The surface this binder covers is mostly helical, with exposed leucine and proline side chains bordered by charged residues and short stretches of loop. It belongs to PhoU, a phosphate-specific transport system accessory protein from Verrucomicrobiota. The binder is a nanobody of 124 residues.

Target sequence: MTEPVHILGNFGNALRDARNTVLRMASIAEQNLEYSVRGLLTRNTDLCNEAIAEEDEVNQLERLIDADSFEILIRFNPVAGDLREVIAGMKVANNIERISDEAQNIARRARKVLKHPEIPEALLIEPVYEKAVSLFRDAMKAYAEGNTELAMSLYERDRDLDEAHSDVIRELSKGMDKESGRVKQMLHLIFMVRSLERVGDHAVNIGEDAVFLADAEDIRHLGHKRAAKRRRKKGSDATPPKTDSDPAV

Starting binder sequence: EVQLVESGGGVVQPGGSLRLSCAASGFAVRRAILYWYRQAAGIERELIASINIMGNTNYVDSVKGRFTISRDNSENTMYLQMNSLRAEDTGLYYCTAAVAYEDSRGGLQLGEYWGQGTLVTVSS

Predicted structure:
Amino acid sequence: MTEPVHILGNFGNALRDARNTVLRMASIAEQNLEYSVRGLLTRNTDLCNEAIAEEDEVNQLERLIDADSFEILIRFNPVAGDLREVIAGMKVANNIERISDEAQNIARRARKVLKHPEIPEALLIEPVYEKAVSLFRDAMKAYAEGNTELAMSLYERDRDLDEAHSDVIRELSKGMDKESGRVKQMLHLIFMVRSLERVGDHAVNIGEDAVFLADAEDIRHLGHKRAAKRRRKKGSDATPPKTDSDPAV
Amino acid sequence: EVQLVESGGGVVQPGGSLRLSCAASGFAVRRAILYWYRQAAGIERELIASINIMGNTNYVDSVKGRFTISRDNSENTMYLQMNSLRAEDTGLYYCTAAVAYEDSRGGLQLGEYWGQGTLVTVSS
């Protein structure tokens, strides 16, 4: 390779390419999370193996983001809001990699659970997963769209995930008292629920990075448009509705 | 509220067949792991069949090949088809379900629900 082709464009093109790579990372990480949990619930080790195998691509994309971001910093020496955008992209990519890592931990634990007869406690994983993946999806949407209201909504919903995590730990502890042959499976489920809670933590971090980036946009537009637009703050409750976000009944 | 109602029990001759039904309300059978237990007089309840959310079934050896567990998600009902019945199959048959649910305070719980049982008697 004679020259880094993706860095030859102007600064705007370089930023857009890095952002698109981050979004691609997120798509793969979400699939890995889905496959790890669906593998457990459907007792399908092939889905678990697929989630584990996809780690290489997520890691490669993170390294690409790091390399491209470093090149942007060196070649363009961005300042203020543009520097924030490069930093936000790297921080978001790191959090996505951590989410993908948790998905693979879940998949490895699921394979161990699947070596034993099915236990009903595994059903508790699905509602925790639904809360975690909802946080991750909305965190990425907040980052992609600059939606700070959506990003701020993640804090309360992460507390709901923390409560679900605590509830499941309590239920699994009850199950450990019943039969000695199920303790290993219960421990694996406990680690899986903890990994899902960590997915939520990383999703909140992505939301914070989205706010950090949106503040950079506000700074760049603060000038003369500020006076005309101050009362325009669209803090309405018309945030994107997620109707029927409670599939459990 | 959550209910499981068994039906289809009765008296049958050795070699005969019965089909037990378990109608569920308060939860969807597609979201639960479903079980059949039986209890003969003076004996602990025995798990005899199960079907999970994907339709995978398991049976205890004593009923394998003779009994079939199934469900109908549209009718919200589980079934146990019992063929080639023997005197040793006599007992009280319970349907049960395990399902994750949220209580009224939003707390996540694992529910384990039992029907009242239906009597199967295999005798001439």

Numbering runs sequentially along each chain and follows no antibody scheme. Every structure and every change in binding described here is a computational prediction, unconfirmed by measurement.

At the start, the binder's Ile33 in CDR1 rests against target Glu118, Pro120 and Leu123, while CDR2 meets Leu41, Thr42 and Glu118. CDR3 lies along the target helix from Pro120 to Lys131 and reaches Asp167 and Lys178. Each step alters the current lead, meaning the best design so far, and is compared with it.

The first step puts arginine in place of both Asn52 and Gly107 of the binder, and predicted affinity goes down. In CDR2, Arg52 exchanges a hydrogen bond to target Glu118 for a salt bridge, but sits near target Arg43. In CDR3, Arg107 pairs with target Asp167, which glycine only grazed, but approaches target Arg170. The binder's Ile33 and Ala98 also lose their packing on Pro120. Repulsion and lost packing may outweigh the new salt bridges, though neither substitution can be blamed alone. The starting design remains the lead.

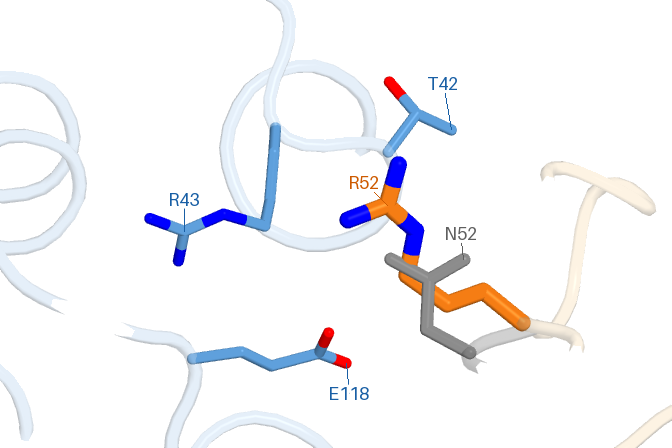
Arginine in place of binder Asn52, with the old side chain gray, the new one orange, and target Thr42, Arg43 and Glu118 blue. These views use one predicted model apiece and draw its polar contacts as dashes; the text follows the consensus of the predictions, so the two can differ.

With valine in place of Tyr35 and histidine in place of Met54, the binder's modelled hold loosens greatly. In the lead, Tyr35 of CDR1 brushes target Pro120, and Met54 of CDR2 lies against Thr42. The variant cannot be placed reliably on the target, so there are no new contacts to explain the loss. Both substitutions are dropped.

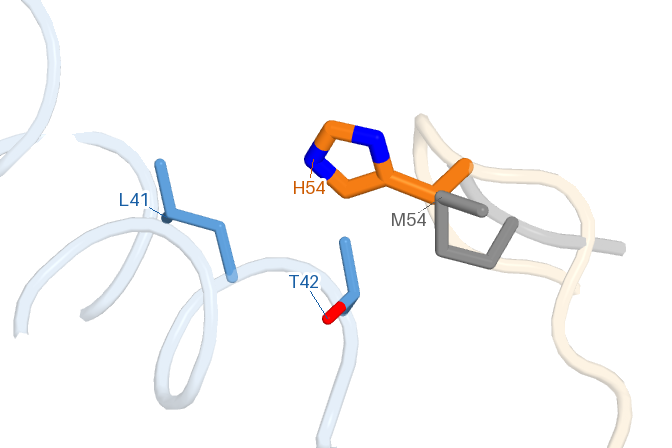
Histidine in place of binder Met54, beside target Leu41 and Thr42.

Given phenylalanine in place of Leu108, the binder is predicted to bind far more weakly. This CDR3 leucine fits against target Pro127 and Asp167, and makes a backbone hydrogen bond to the latter. No dependable complex emerges for the variant. Since both side chains are hydrophobic, the likely difficulty is shape: a broad, rigid ring may not fit where a branched chain does. Leucine stays.

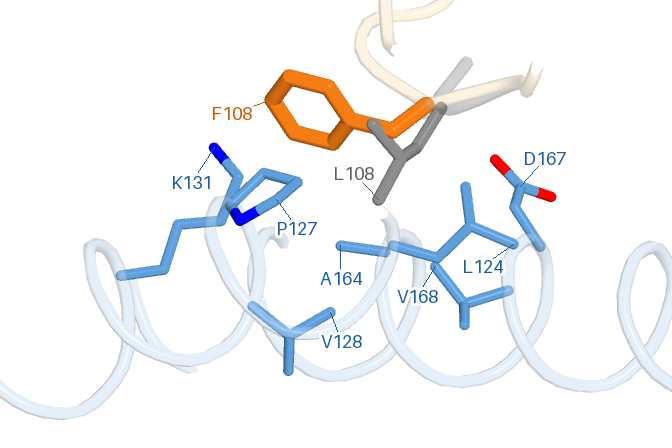
Phenylalanine in place of binder Leu108, among target Leu124, Pro127, Val128, Ala164 and Asp167.

The next step, phenylalanine in place of Glu102, outperforms the current lead in predicted binding. The CDR3 glutamate forms a salt bridge with target Lys131, whereas the ring packs against both Lys131 and Pro127. Elsewhere, binder Ile53 gains contact with Leu123. Lysine has a long hydrocarbon stem, and covering it together with a proline may be worth more than a charge pair that competes with water. Phe102 is carried forward.

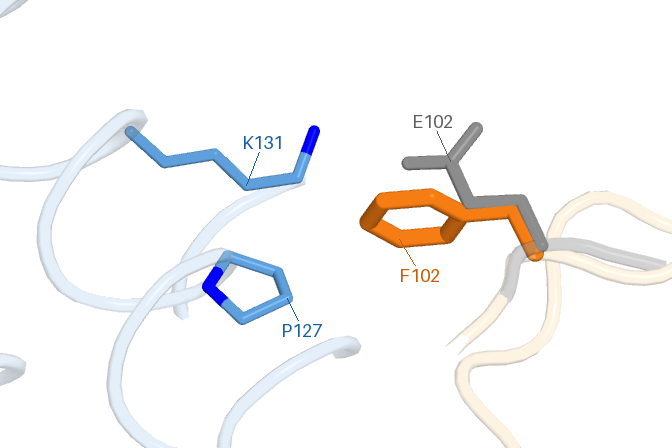
Phenylalanine in place of binder Glu102, beside target Pro127 and Lys131.

A variant with valine in place of Ala98 and phenylalanine in place of Leu110 is expected to associate much less readily than the current lead. Both original CDR3 residues touch target Pro120, and Leu110 also meets Glu121, Leu123 and Leu124, with a backbone hydrogen bond to Glu171. Both replacements are larger, which suggests crowding, but the variant's position is too uncertain to show it. The lead is unchanged.

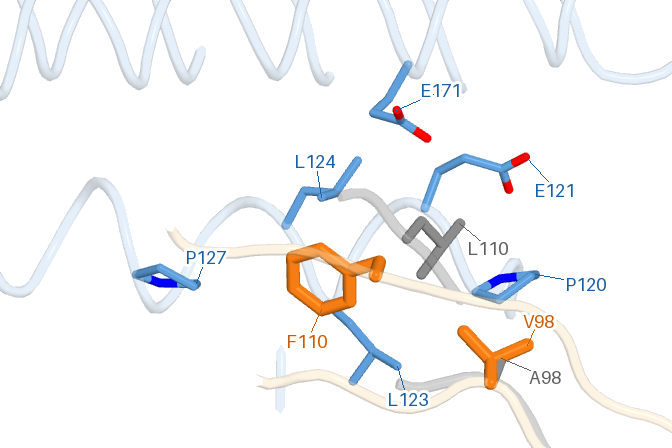
Valine in place of binder Ala98 and phenylalanine in place of Leu110, laid onto the earlier pose near target Pro120, Glu121, Leu123 and Leu124.

Predicted affinity falls sharply for histidine in place of Leu108. In the current lead, this leucine nestles against target Leu124, Pro127 and Asp167, with backbone hydrogen bonds to Asp167 and Arg170. The variant has no trustworthy bound arrangement. A polar ring and a nonpolar ring have now fared alike, so the site probably favors leucine's aliphatic shape. Leu108 is retained.

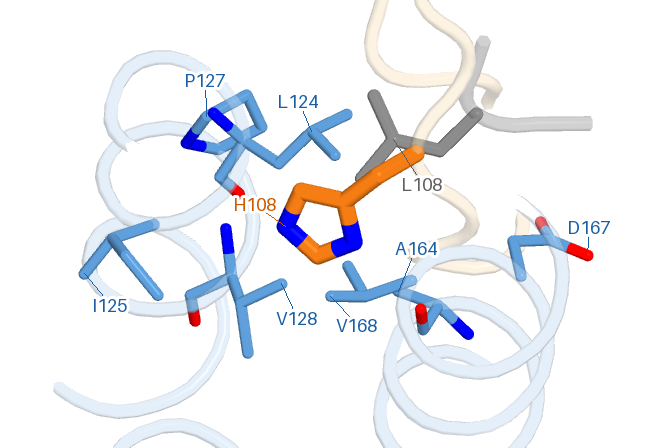
Histidine in place of binder Leu108, laid onto the earlier pose near target Leu124, Pro127, Val128 and Asp167.

With tyrosine in place of Ile33 and threonine in place of Asn52, the computed hold becomes much looser. In the lead, Ile33 covers target Glu118, Pro120 and Leu123, and Asn52 hydrogen-bonds to Glu118. Tyrosine may be too bulky, or threonine too short to keep that bond, but without a reliable structure these remain guesses. Neither is kept.

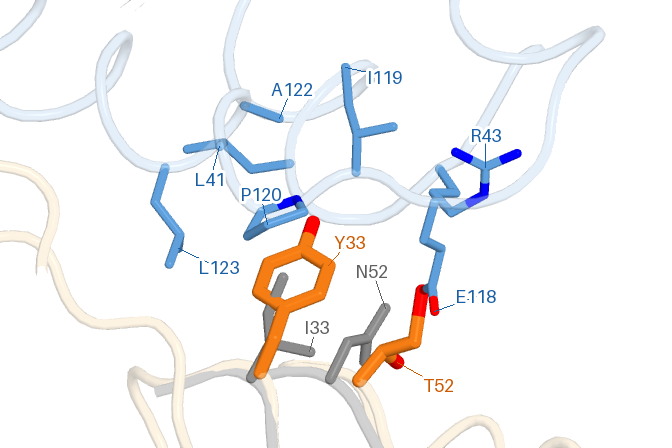
Tyrosine in place of binder Ile33 and threonine in place of Asn52, near target Leu41, Glu118, Pro120 and Leu123.

After a step placing leucine at Ile33 and isoleucine in place of Phe102, the binder is predicted to bind far more weakly. Leu33 keeps target Glu118 and Pro120 but loses Leu123, and Ile102 makes no lasting contact where the ring met Pro127 and Lys131. The binder shifts, and its Ala100 leaves Leu124. Staying hydrophobic is apparently not enough when branching and reach change, although the two effects cannot be separated. The lead stands.

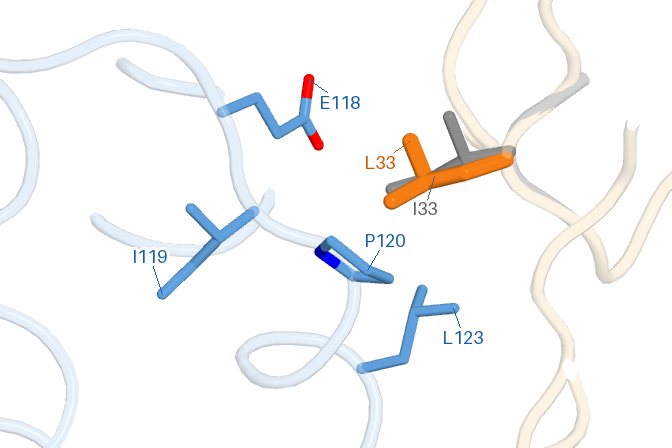
Leucine in place of binder Ile33, with target Glu118, Ile119, Pro120 and Leu123.

Arginine in place of Gly107, together with tryptophan in place of Gln109, outperforms the current lead in the prediction. Both original CDR3 residues only skim the target. Arg107 now lies against target Asp167 and forms a salt bridge with it, despite the nearby positive charge of Arg170, while Trp109 rests on Arg170. Aromatic rings generally suit arginine's flat, charged end, so either new contact could contribute. Both substitutions enter the lead.

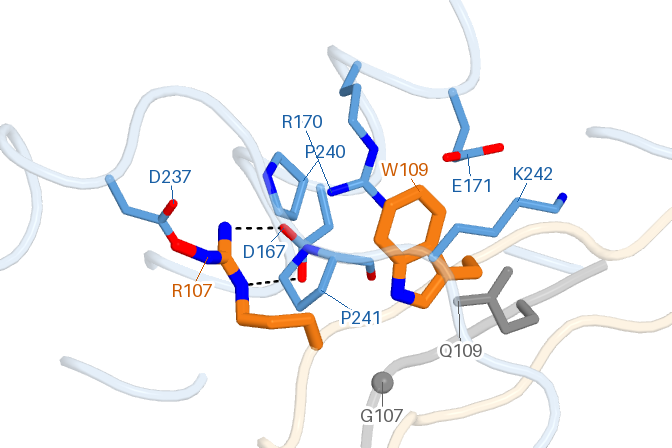
Arginine in place of binder Gly107 and tryptophan in place of Gln109, near target Asp167, Arg170 and Glu171.

Predicted affinity stays about the same with arginine in place of Gly26 and tyrosine in place of Trp109. Position 26, in CDR1, has no persistent target contact with either side chain. Tyr109 still rests on target Arg170 and also touches Glu171, which suggests that either aromatic ring can serve. The lead keeps Gly26 and Trp109.

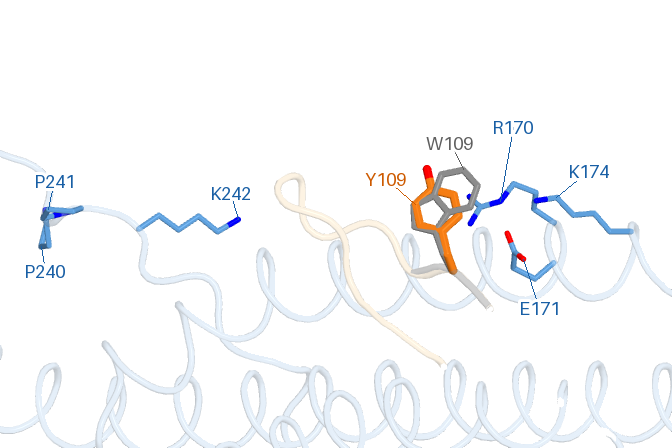
Tyrosine in place of binder Trp109, beside target Arg170, Glu171 and Lys174.

With proline in place of Ile53 and tyrosine in place of Met54, the modelled hold tightens. Ile53 makes only glancing contact with target Leu41 and Leu123 in the current lead, whereas Pro53 settles against Leu123. Tyr54 keeps methionine's contact with Thr42, adds Leu41 and hydrogen-bonds to Glu126. This fuller CDR2 fit seems to outweigh the loss of packing between binder Ala98 and target Pro120. The pair is carried forward.

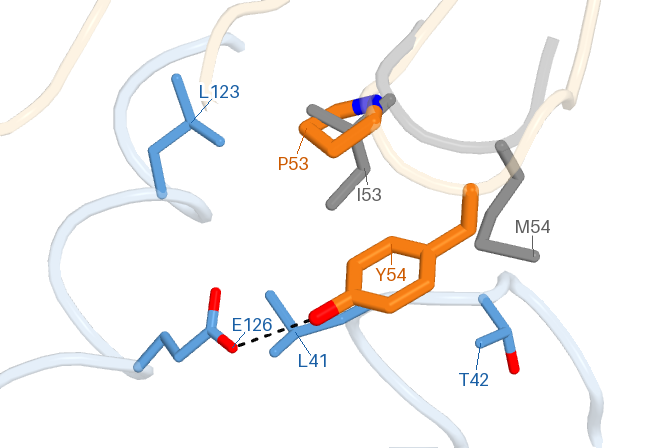
Proline in place of binder Ile53 and tyrosine in place of Met54, with target Leu41, Thr42, Leu123 and Glu126.

The variant with leucine in place of Tyr54 and glutamine in place of Asn56 is expected to associate far less readily. Leu54 retains target Thr42 but loses Leu41 and the bond to Glu126, for which it has no hydroxyl. Position 56, also in CDR2, stays at the fringe, near target Thr42 and Arg43. Binder Pro53 comes away from Leu123, and Leu110 loses its backbone bond to Glu171. Removing the tyrosine is a plausible cause, though it is not tested alone. Both substitutions are discarded.

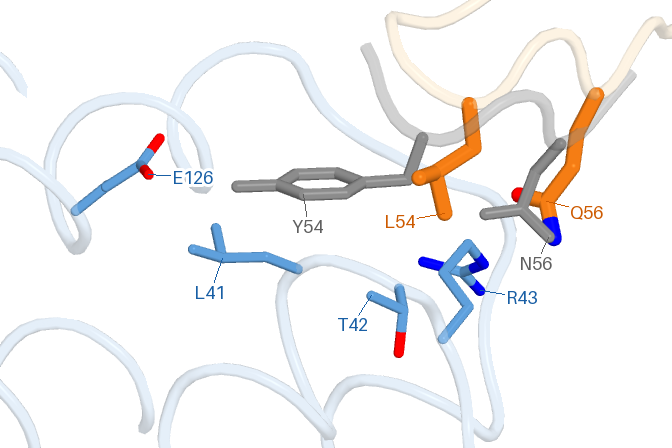
Leucine in place of binder Tyr54 and glutamine in place of Asn56, near target Leu41, Thr42, Arg43 and Glu126.

Aspartate in place of Asn52, with alanine in place of Phe102, underperforms the current lead in computed binding. Asn52 hydrogen-bonds to target Glu118 and the backbone of Leu41; aspartate loses these bonds and sets a negative charge beside Glu118. Ala102 no longer reaches Pro127 or Lys131. Packing elsewhere rearranges, and binder Tyr54 loses its bond to Glu126. Either substitution could account for the decline, and neither is kept.

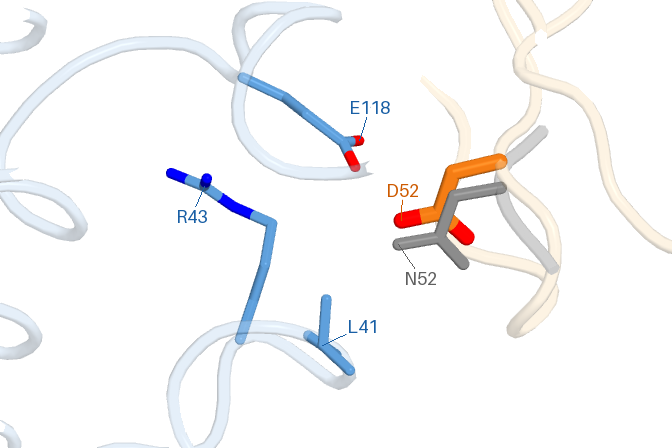
Aspartate in place of binder Asn52, beside target Leu41, Arg43 and Glu118.

Predicted affinity is essentially unchanged by tyrosine in place of Arg107. The arginine's salt bridges to target Glu163 and Asp167 disappear, as does its like charge near Arg170. Tyr107 instead touches Ala238 near the target's C terminus, and binder Tyr101, Arg105 and Trp109 gain contacts along that stretch. The gains and losses may roughly cancel. Arg107 stays.

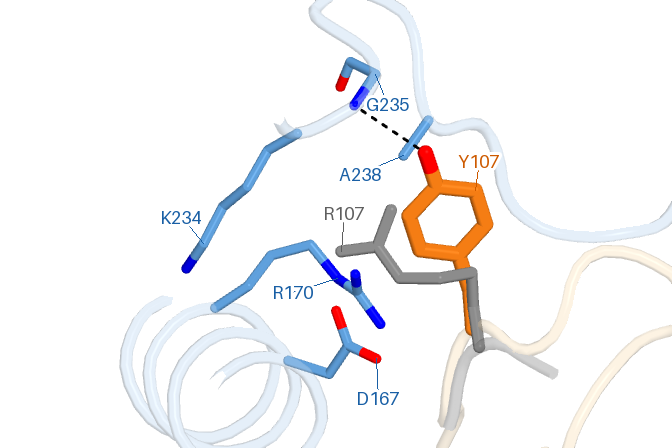
Tyrosine in place of binder Arg107, with the old binder laid onto the new pose near target Asp167, Arg170 and Ala238.

The best design overall differs from the start by carrying Pro53, Tyr54, Phe102, Arg107 and Trp109. It ranks far above the start in predicted binding, and its interface is modelled with confidence.

Final binder sequence: EVQLVESGGGVVQPGGSLRLSCAASGFAVRRAILYWYRQAAGIERELIASINPYGNTNYVDSVKGRFTISRDNSENTMYLQMNSLRAEDTGLYYCTAAVAYFDSRGRLWLGEYWGQGTLVTVSS

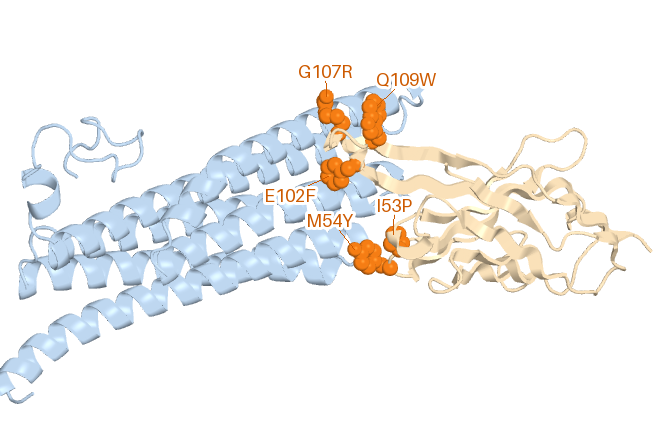
The final complex, with the target pale blue, the binder pale orange and the side chains that differ from the start as orange spheres.

The predictions favor a binder that covers target Pro120, Leu123, Leu124 and Pro127 with closely fitted aliphatic side chains: Ile33, Ala100, Leu108 and Leu110. Around that core they favor rings, with Phe102 on target Pro127 and Lys131, tryptophan or tyrosine at 109 on Arg170, and Pro53 and Tyr54 together spanning Leu123, Leu41, Thr42 and Glu126. A neutral hydrogen-bond donor, Asn52, suits target Glu118, while binder position 107 accepts arginine or tyrosine.

The clearest thing to avoid is phenylalanine or histidine at binder position 108. On the less direct evidence of paired substitutions, the predictions also disfavor added bulk at 98 and 110, a reshaped side chain at 33, a charge of either sign at 52, and smaller aliphatic residues in place of the rings at 54 and 102.